# Antibody Fv substitutions against a bacterial MazG domain protein

Target sequence: MDLVQLQKIVYQNKIEKGFNVTDIYQEFCLIQGELSEACEAYRKKKDDLGEELADVAIYLIGLSEILGINLEEEIMKKIEKNEKRIYENRDGVLVKVKE

Starting Fv: VH: QVQLVQSGAEVKKPGASVKVSCKAFGYIFTDDYIHWVRQAPGQGLEWVGWIVPIIGNTNYAQKFQGRVTMTRDTSISTAYMELSRLRSDDTAVYYCARLNRQINALDIWGQGTMVTVSS VL: DIQMTQSPSSVSASVGDRVTIACRASESVLSMLNWYQQRPGKAPQLLIYAASKLHSGVPSRFSGSGSGTDFTLTINSLQPEDFATYYCQQTFSNSSTFGGGTKLEIK

Backbone model:
Amino acid sequence: MDLVQLQKIVYQNKIEKGFNVTDIYQEFCLIQGELSEACEAYRKKKDDLGEELADVAIYLIGLSEILGINLEEEIMKKIEKNEKRIYENRDGVLVKVKE
Amino acid sequence: QVQLVQSGAEVKKPGASVKVSCKAFGYIFTDDYIHWVRQAPGQGLEWVGWIVPIIGNTNYAQKFQGRVTMTRDTSISTAYMELSRLRSDDTAVYYCARLNRQINALDIWGQGTMVTVSS
Amino acid sequence: DIQMTQSPSSVSASVGDRVTIACRASESVLSMLNWYQQRPGKAPQLLIYAASKLHSGVPSRFSGSGSGTDFTLTINSLQPEDFATYYCQQTFSNSSTFGGGTKLEIK
């Protein structure tokens, strides 16, 4: 199963359960909330950290489908761009010198 | 009432371009996708592509890559499909349809726009 | 692209008959399969979404079933207004595709 298929599955589950698929700012707020819960789970050594991280990913994948963004393609383009980014050491600090 | 109203019929010569409009009424235009589907005389439905009105992202059938451009104007709730370098086998009725995001299906269709390509 | 194959390409039937139309996907589309009806000279209309869910206002004599690659549209007790062409559509991939259509004609 690839990320394109995951986007479709996540989206289908949202509409079958009557979750929001139109209010984009609400989805961003939900992502922020789940990220906070994941951080809390780690900090308090809860045994549900994996579940909390999965919630973050599911919301992000769902938002991508709502917006018609092919997340797999965007990730691959970004990875390629990052590999081509050039840095050099200037006074002990890595500085981007070519994008 | 929810409806999609398309621009009128067009007659074009081979090599020309055509731009069909699709105006939405009765729903929040940016909530749902717009699909474009064509039907040549006596033939079945052929998917051309979709556009996401809120951000303008598009996806086109490979057959139309490089010849089709889909755009929208959210201020007037209107989607557009432009097909360039027309050929006689582009003669078809072109439909716009709303993909209802709550059911993931094309629940509202425009009336269709006949595009005739002849010399 | 996911190819959608409908069978039969046409069928003749009488009012009151039960008609079954098949749609096969070249790979699994889970339950992301819609059915449309197109009457002559008209735009298509949604009948069934998510393989089996009846769209608002569609008569209960229409039903859909299937998942994965094999799907069926069934019309129980065919009525005169049901003589039309029927199309399946998958929405699982980013590039949606339609079946070739099934023309239902009066015998």

The target was a bacterial protein containing a putative catalytic core domain of the NTP pyrophosphohydrolase MazG. Every verdict on binding here came from a prediction about the interface, and the structures too were computed rather than measured. Numbering runs sequentially along each chain, without an antibody scheme.

The light chain lay against a target helix bearing Q5, K8, I9 and Q12. The heavy chain met Y11 on that helix, the loop at V21 and T22, and the stretch from E65 to I69, where another helix gave way to a loop. Each trial was compared with the baseline, meaning the best design up to that point.

## Trial 1: heavy-chain Q102E

Heavy-chain Q102, in CDR-H3, only grazed target I15, V21 and T22. With glutamate there, predicted affinity fell, and the baseline stood. The variant had no reliable pose. A negative charge may have been unwelcome beside these uncharged residues in this design, but such faint contacts explained little.

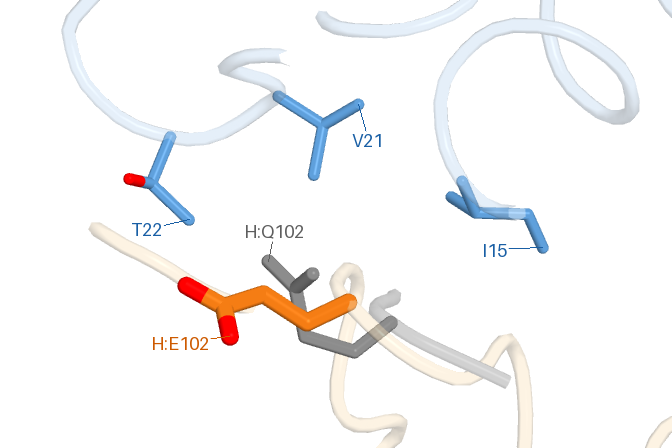
Heavy-chain Q102E, with the old side chain in gray, the new one in orange, and target I15, V21 and T22 in blue. Throughout, dashed lines are the polar contacts of just the one model drawn; some don't hold up in repeat predictions, and the text doesn't count them.

## Trial 2: heavy-chain N57H

Histidine replaced heavy-chain N57, a CDR-H2 residue that hydrogen-bonded to the backbone of target G68. Predicted affinity fell steeply, so asparagine stayed. The new complex could not be placed with confidence. Backbone hydrogen bonds demand precise geometry, and the larger ring probably could not reproduce that of the small amide.

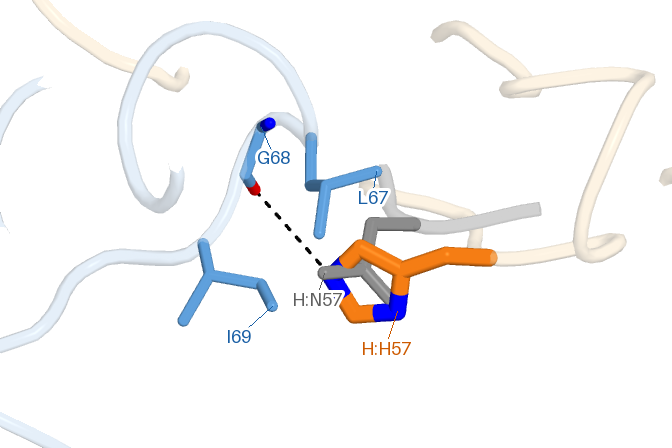
Heavy-chain N57H beside target L67, G68 and I69.

## Trial 3: light-chain M32Q and K53H

Light-chain M32 in CDR-L1 rested against target K8 and Q12, while light-chain K53 in CDR-L2 brushed target E16. Changing them to glutamine and histidine brought a large fall in predicted affinity, and neither was kept. No trustworthy pose emerged. Losing methionine's nonpolar packing was a plausible cause, though the two effects could not be separated.

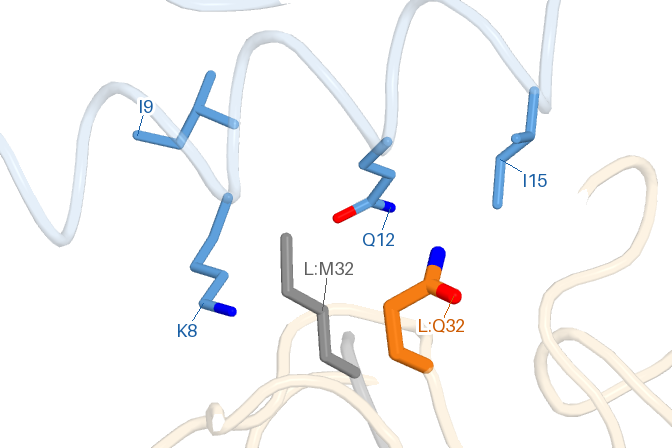
Light-chain M32Q with target K8, I9, Q12 and I15.

## Trial 4: heavy-chain I55L

Heavy-chain I55 in CDR-H2, which packed against target L67 and I69, became its isomer leucine. Predicted affinity was essentially unchanged, and the baseline kept isoleucine. Leucine reached the same partners. Elsewhere, heavy-chain N57 gained a hydrogen bond to the target L67 backbone, and heavy-chain R101 lost its packing on target I66. Either aliphatic shape apparently suited this hydrophobic patch.

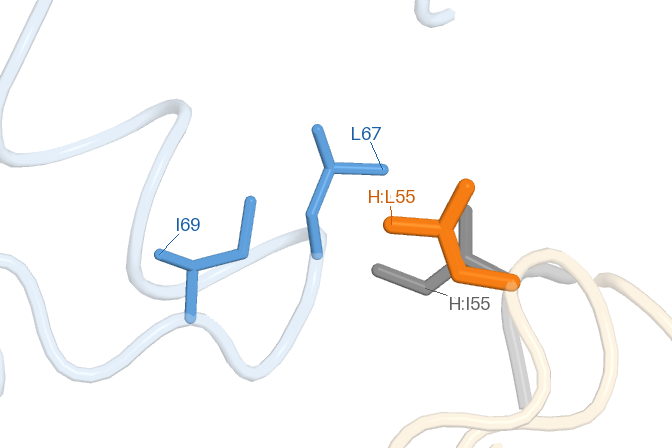
Heavy-chain I55L next to target L67 and I69.

## Trial 5: heavy-chain R101N and light-chain F92E

Heavy-chain R101 in CDR-H3 lay against target Y11 and I66. It hydrogen-bonded to Y11 through its own backbone, and also to the backbone of target E65 and I66. Light-chain F92 in CDR-L3 covered target Q5 and K8. With asparagine and glutamate in their places, predicted affinity fell sharply and the baseline held. The pose was uncertain, but both substitutions removed packing surface, which may have been the cost.

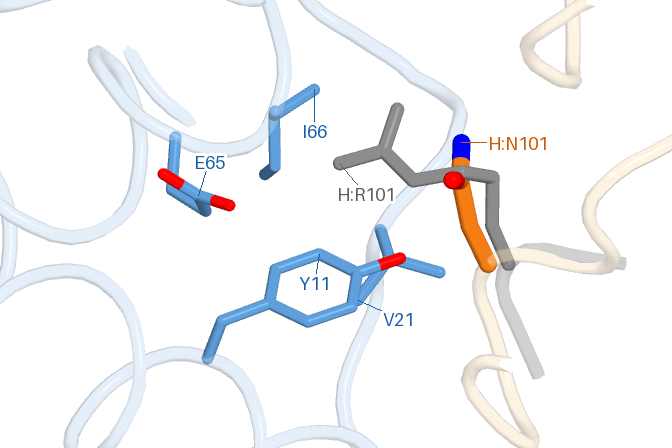
Heavy-chain R101N, laid onto the earlier design's pose, with target Y11, V21, E65 and I66.

## Trial 6: heavy-chain D31N and light-chain M32Q

Heavy-chain D31, in CDR-H1 against target T22, became asparagine, and light-chain M32, against target K8 and Q12, again became glutamine. Predicted affinity fell, and the pair was dropped. There was no dependable structure to inspect. M32Q had now appeared in two unfavorable pairs, which cast suspicion on it without isolating its effect.

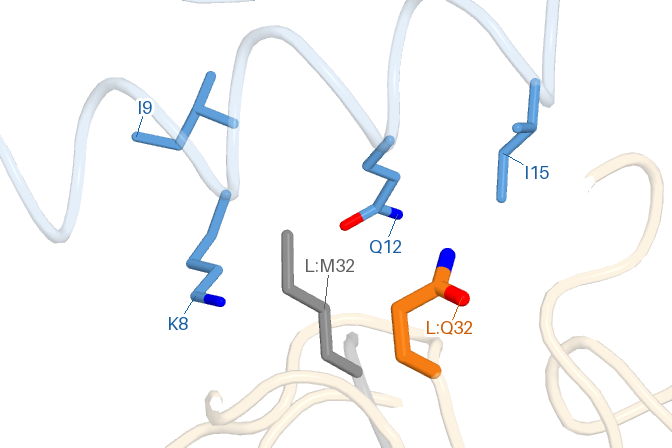
Light-chain M32Q near target K8, I9, Q12 and I15.

## Trial 7: heavy-chain R101G and light-chain F92R

Glycine replaced heavy-chain R101 at target Y11, E65 and I66, and arginine replaced light-chain F92 at target Q5 and K8. The result was a large fall in predicted affinity, leaving the baseline as it was. No pose could be assigned confidently. Glycine may have left a gap and loosened the loop, or the new arginine may have been repelled by target K8.

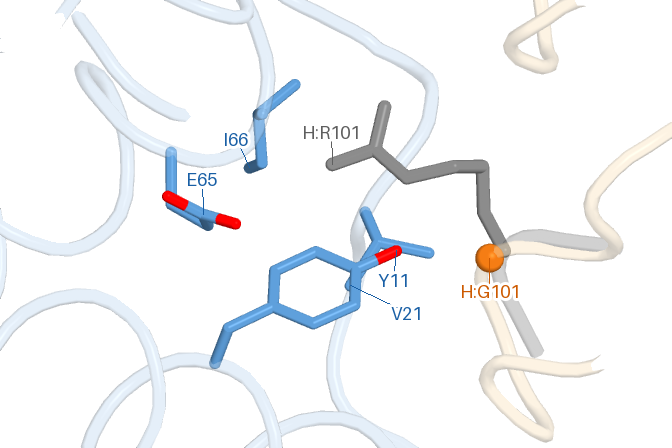
Heavy-chain R101G, superimposed on the earlier design's pose, with target Y11, V21, E65 and I66.

## Trial 8: heavy-chain R101M

Heavy-chain R101, with its contacts to target Y11, E65 and I66, was changed on its own to methionine. Predicted affinity rose greatly, and this variant became the baseline.

Methionine kept the backbone hydrogen bond to target Y11 and the packing on Y11 and I66, while heavy-chain N104 also came to rest on Y11. Arginine's hydrogen bonds to the target backbone were gone. The likely reading was that this site valued a long nonpolar side chain, and that those bonds had not repaid the cost of partly burying a charge.

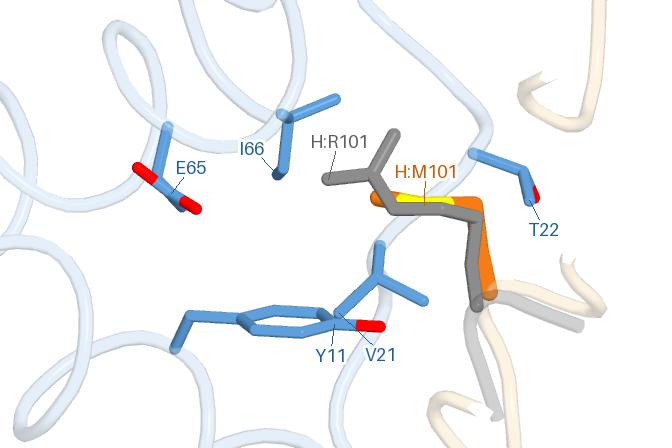
Heavy-chain R101M among target Y11, V21, T22, E65 and I66.

## Trial 9: heavy-chain N104M

Methionine was next placed at heavy-chain N104, the CDR-H3 residue now leaning on target Y11. Predicted affinity fell a long way, and asparagine was retained. The new side chain still met Y11, but heavy-chain M101 lost its packing against target I66. The longer residue may have shifted the loop out of position.

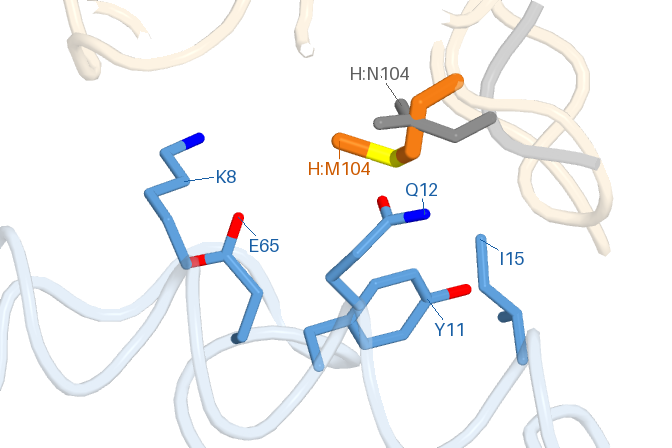
Heavy-chain N104M with target K8, Y11, Q12, I15 and E65.

## Trial 10: light-chain T91D and S93E

Light-chain T91 and S93 in CDR-L3, each in glancing contact with target K8, both became acidic. Predicted affinity fell heavily, and neither substitution went forward. Salt bridges to the lysine were conceivable, but no reliable pose supported them. The charges might instead have disturbed the loop that presented light-chain F92 and N94 to K8.

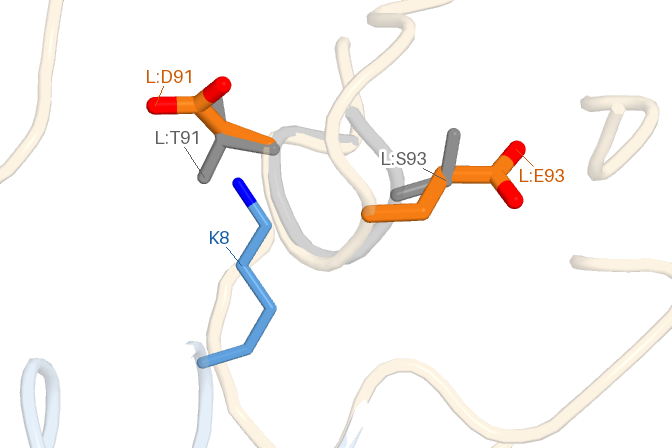
Light-chain T91D and S93E, laid onto the earlier design's pose, near target K8.

## Trial 11: heavy-chain D32H

Heavy-chain D32 in CDR-H1 had no consistent contact with the target. When it became histidine, predicted affinity rose, and D32H joined R101M in the baseline. The histidine only skimmed target T22, too little to explain the gain. An indirect effect on loop shape or local charge was possible.

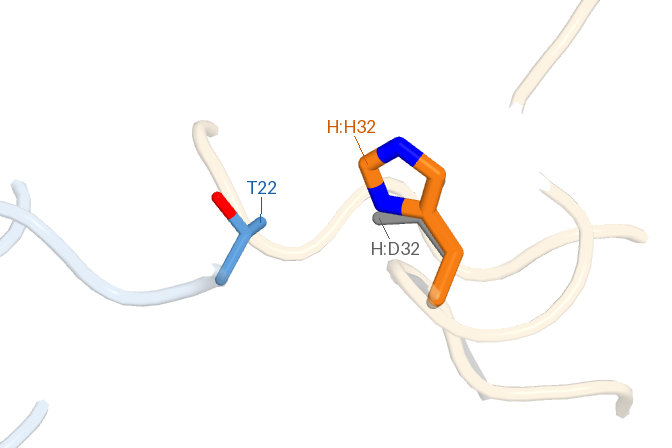
Heavy-chain D32H beside target T22.

## Trial 12: heavy-chain D31E and N104D

Heavy-chain D31, against target T22, was lengthened to glutamate, and heavy-chain N104, against target Y11, became aspartate. Predicted affinity held about level, so the baseline did not change. Both contacts persisted, and D104 added a hydrogen bond to target Q12 with no net benefit for the pair. Aspartate's asparagine-like size may have let it fit, although opposing effects could have cancelled.

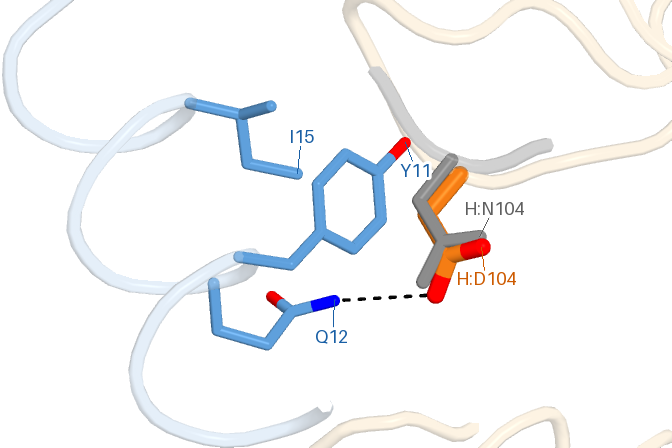
Heavy-chain N104D with target Y11, Q12 and I15.

## Trial 13: heavy-chain Y33W and N100L

Heavy-chain Y33 in CDR-H1 hydrogen-bonded to the backbone of target E65 and G68, and heavy-chain N100 in CDR-H3 lightly touched target Y11. They became tryptophan and leucine. Predicted affinity rose, and both were carried into the baseline.

W33 hydrogen-bonded to the target I66 backbone and lay over G68, while L100 remained marginal at Y11. Heavy-chain N57 gained a hydrogen bond to the target L67 backbone, and heavy-chain M101 now packed against target V21 as well. Glycine leaves the backbone accessible, which probably suited a broad indole ring with a hydrogen-bond donor. Neither substitution was tested alone, however, so the credit belonged to the pair.

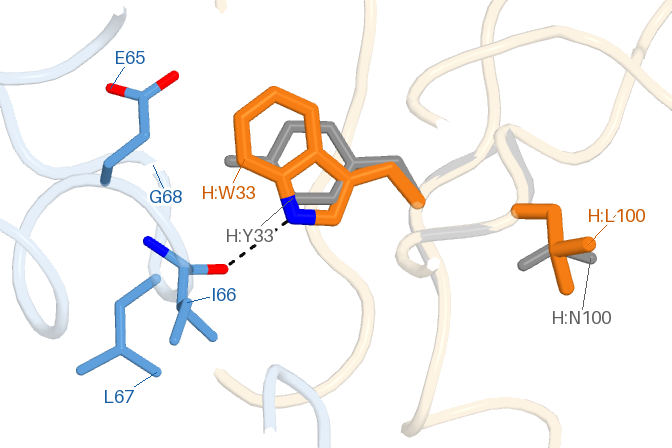
Heavy-chain Y33W and N100L with target E65, I66, L67 and G68.

## Trial 14: heavy-chain V52L

Heavy-chain V52 in CDR-H2, which sat against target L67, was enlarged to leucine. A steep fall in predicted affinity followed, and valine stayed. Leucine still touched L67, but heavy-chain I55 lost its packing on target L67 and I69. The extra bulk seemed to have pushed this neighbor off the hydrophobic patch.

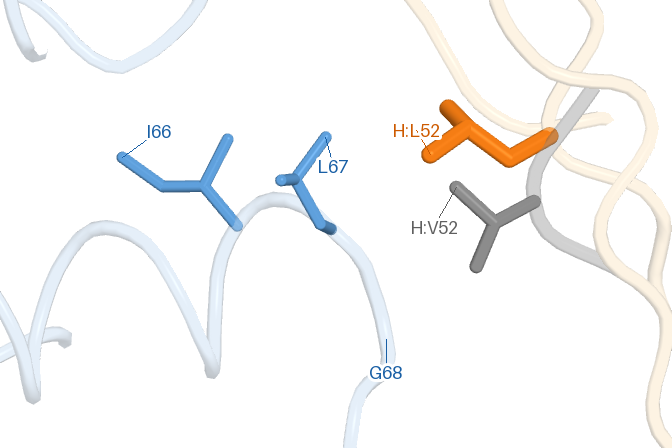
Heavy-chain V52L next to target I66, L67 and G68.

## Trial 15: heavy-chain I103L

Leucine replaced heavy-chain I103, a CDR-H3 residue that just reached target I15. Predicted affinity hardly moved, and the substitution was not adopted. Leucine's contact was equally faint, suggesting that branching mattered little at this edge of the interface.

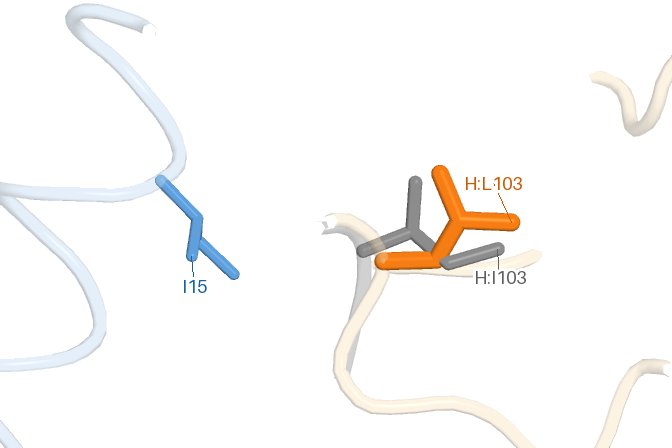
Heavy-chain I103L near target I15.

## Trial 16: heavy-chain Q102E

In the current baseline, heavy-chain Q102 packed against target V21, and glutamate was tried there again. Predicted affinity stayed about the same, so glutamine remained. E102 made only passing contact with target I15, V21 and T22. The contrast with trial 1 suggested that the effect depended on the surrounding design, though the contacts did not show why.

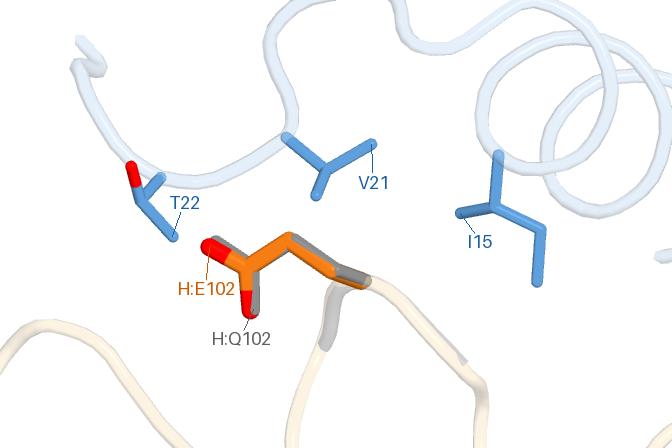
Heavy-chain Q102E with target I15, V21 and T22.

## The resulting design

The best design overall came from trial 13 and carried heavy-chain D32H, Y33W, N100L and R101M, with the light chain unchanged. Its predicted affinity was far above that of the start, and its interface was modelled with confidence.

Final Fv: VH: QVQLVQSGAEVKKPGASVKVSCKAFGYIFTDHWIHWVRQAPGQGLEWVGWIVPIIGNTNYAQKFQGRVTMTRDTSISTAYMELSRLRSDDTAVYYCARLLMQINALDIWGQGTMVTVSS VL: DIQMTQSPSSVSASVGDRVTIACRASESVLSMLNWYQQRPGKAPQLLIYAASKLHSGVPSRFSGSGSGTDFTLTINSLQPEDFATYYCQQTFSNSSTFGGGTKLEIK

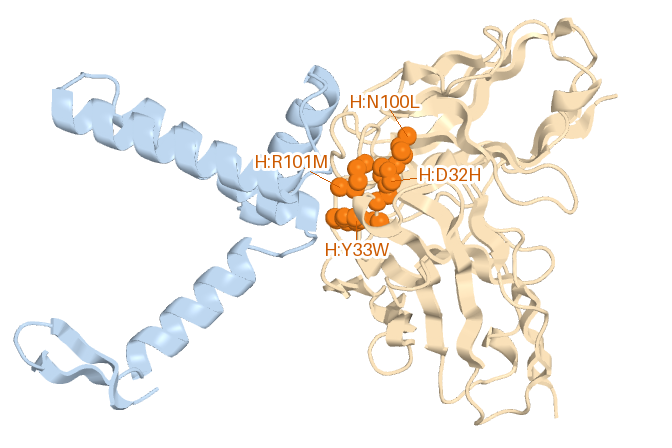
The whole final complex, with the target in pale blue, the binder in pale orange, and side chains that differ from the start as orange spheres.

## What this target wanted from a binder

The predictions most clearly favored a long, uncharged side chain at heavy-chain 101, where methionine packed against target Y11, V21 and I66. Beside it, a compact polar residue suited heavy-chain 104. Along target I66 to I69, the favored arrangement put heavy-chain W33 and W50 over G68, the small amide of heavy-chain N57 on the backbone, and aliphatic residues on L67 and I69: valine at heavy-chain 52, and isoleucine or leucine at 55. W33 was favored together with heavy-chain L100. Near target T22, heavy-chain D31 supplied the packing, and histidine was preferred to aspartate at heavy-chain 32.

On the target helix from Q5 to Q12, the best design retained nonpolar light-chain L30, M32 and F92, plus the hydrogen bond from light-chain N94 to target K8. Every variant with polar or charged replacements at light-chain 32 or 91 to 93 lost predicted affinity, though all carried paired substitutions.

The predictions also argued against extra bulk at heavy-chain 52, 57 and 104. At 52 and 104, the larger side chain kept its own contact while a neighbor lost packing, so even a conservative substitution had to be judged by its effect on the residues around it.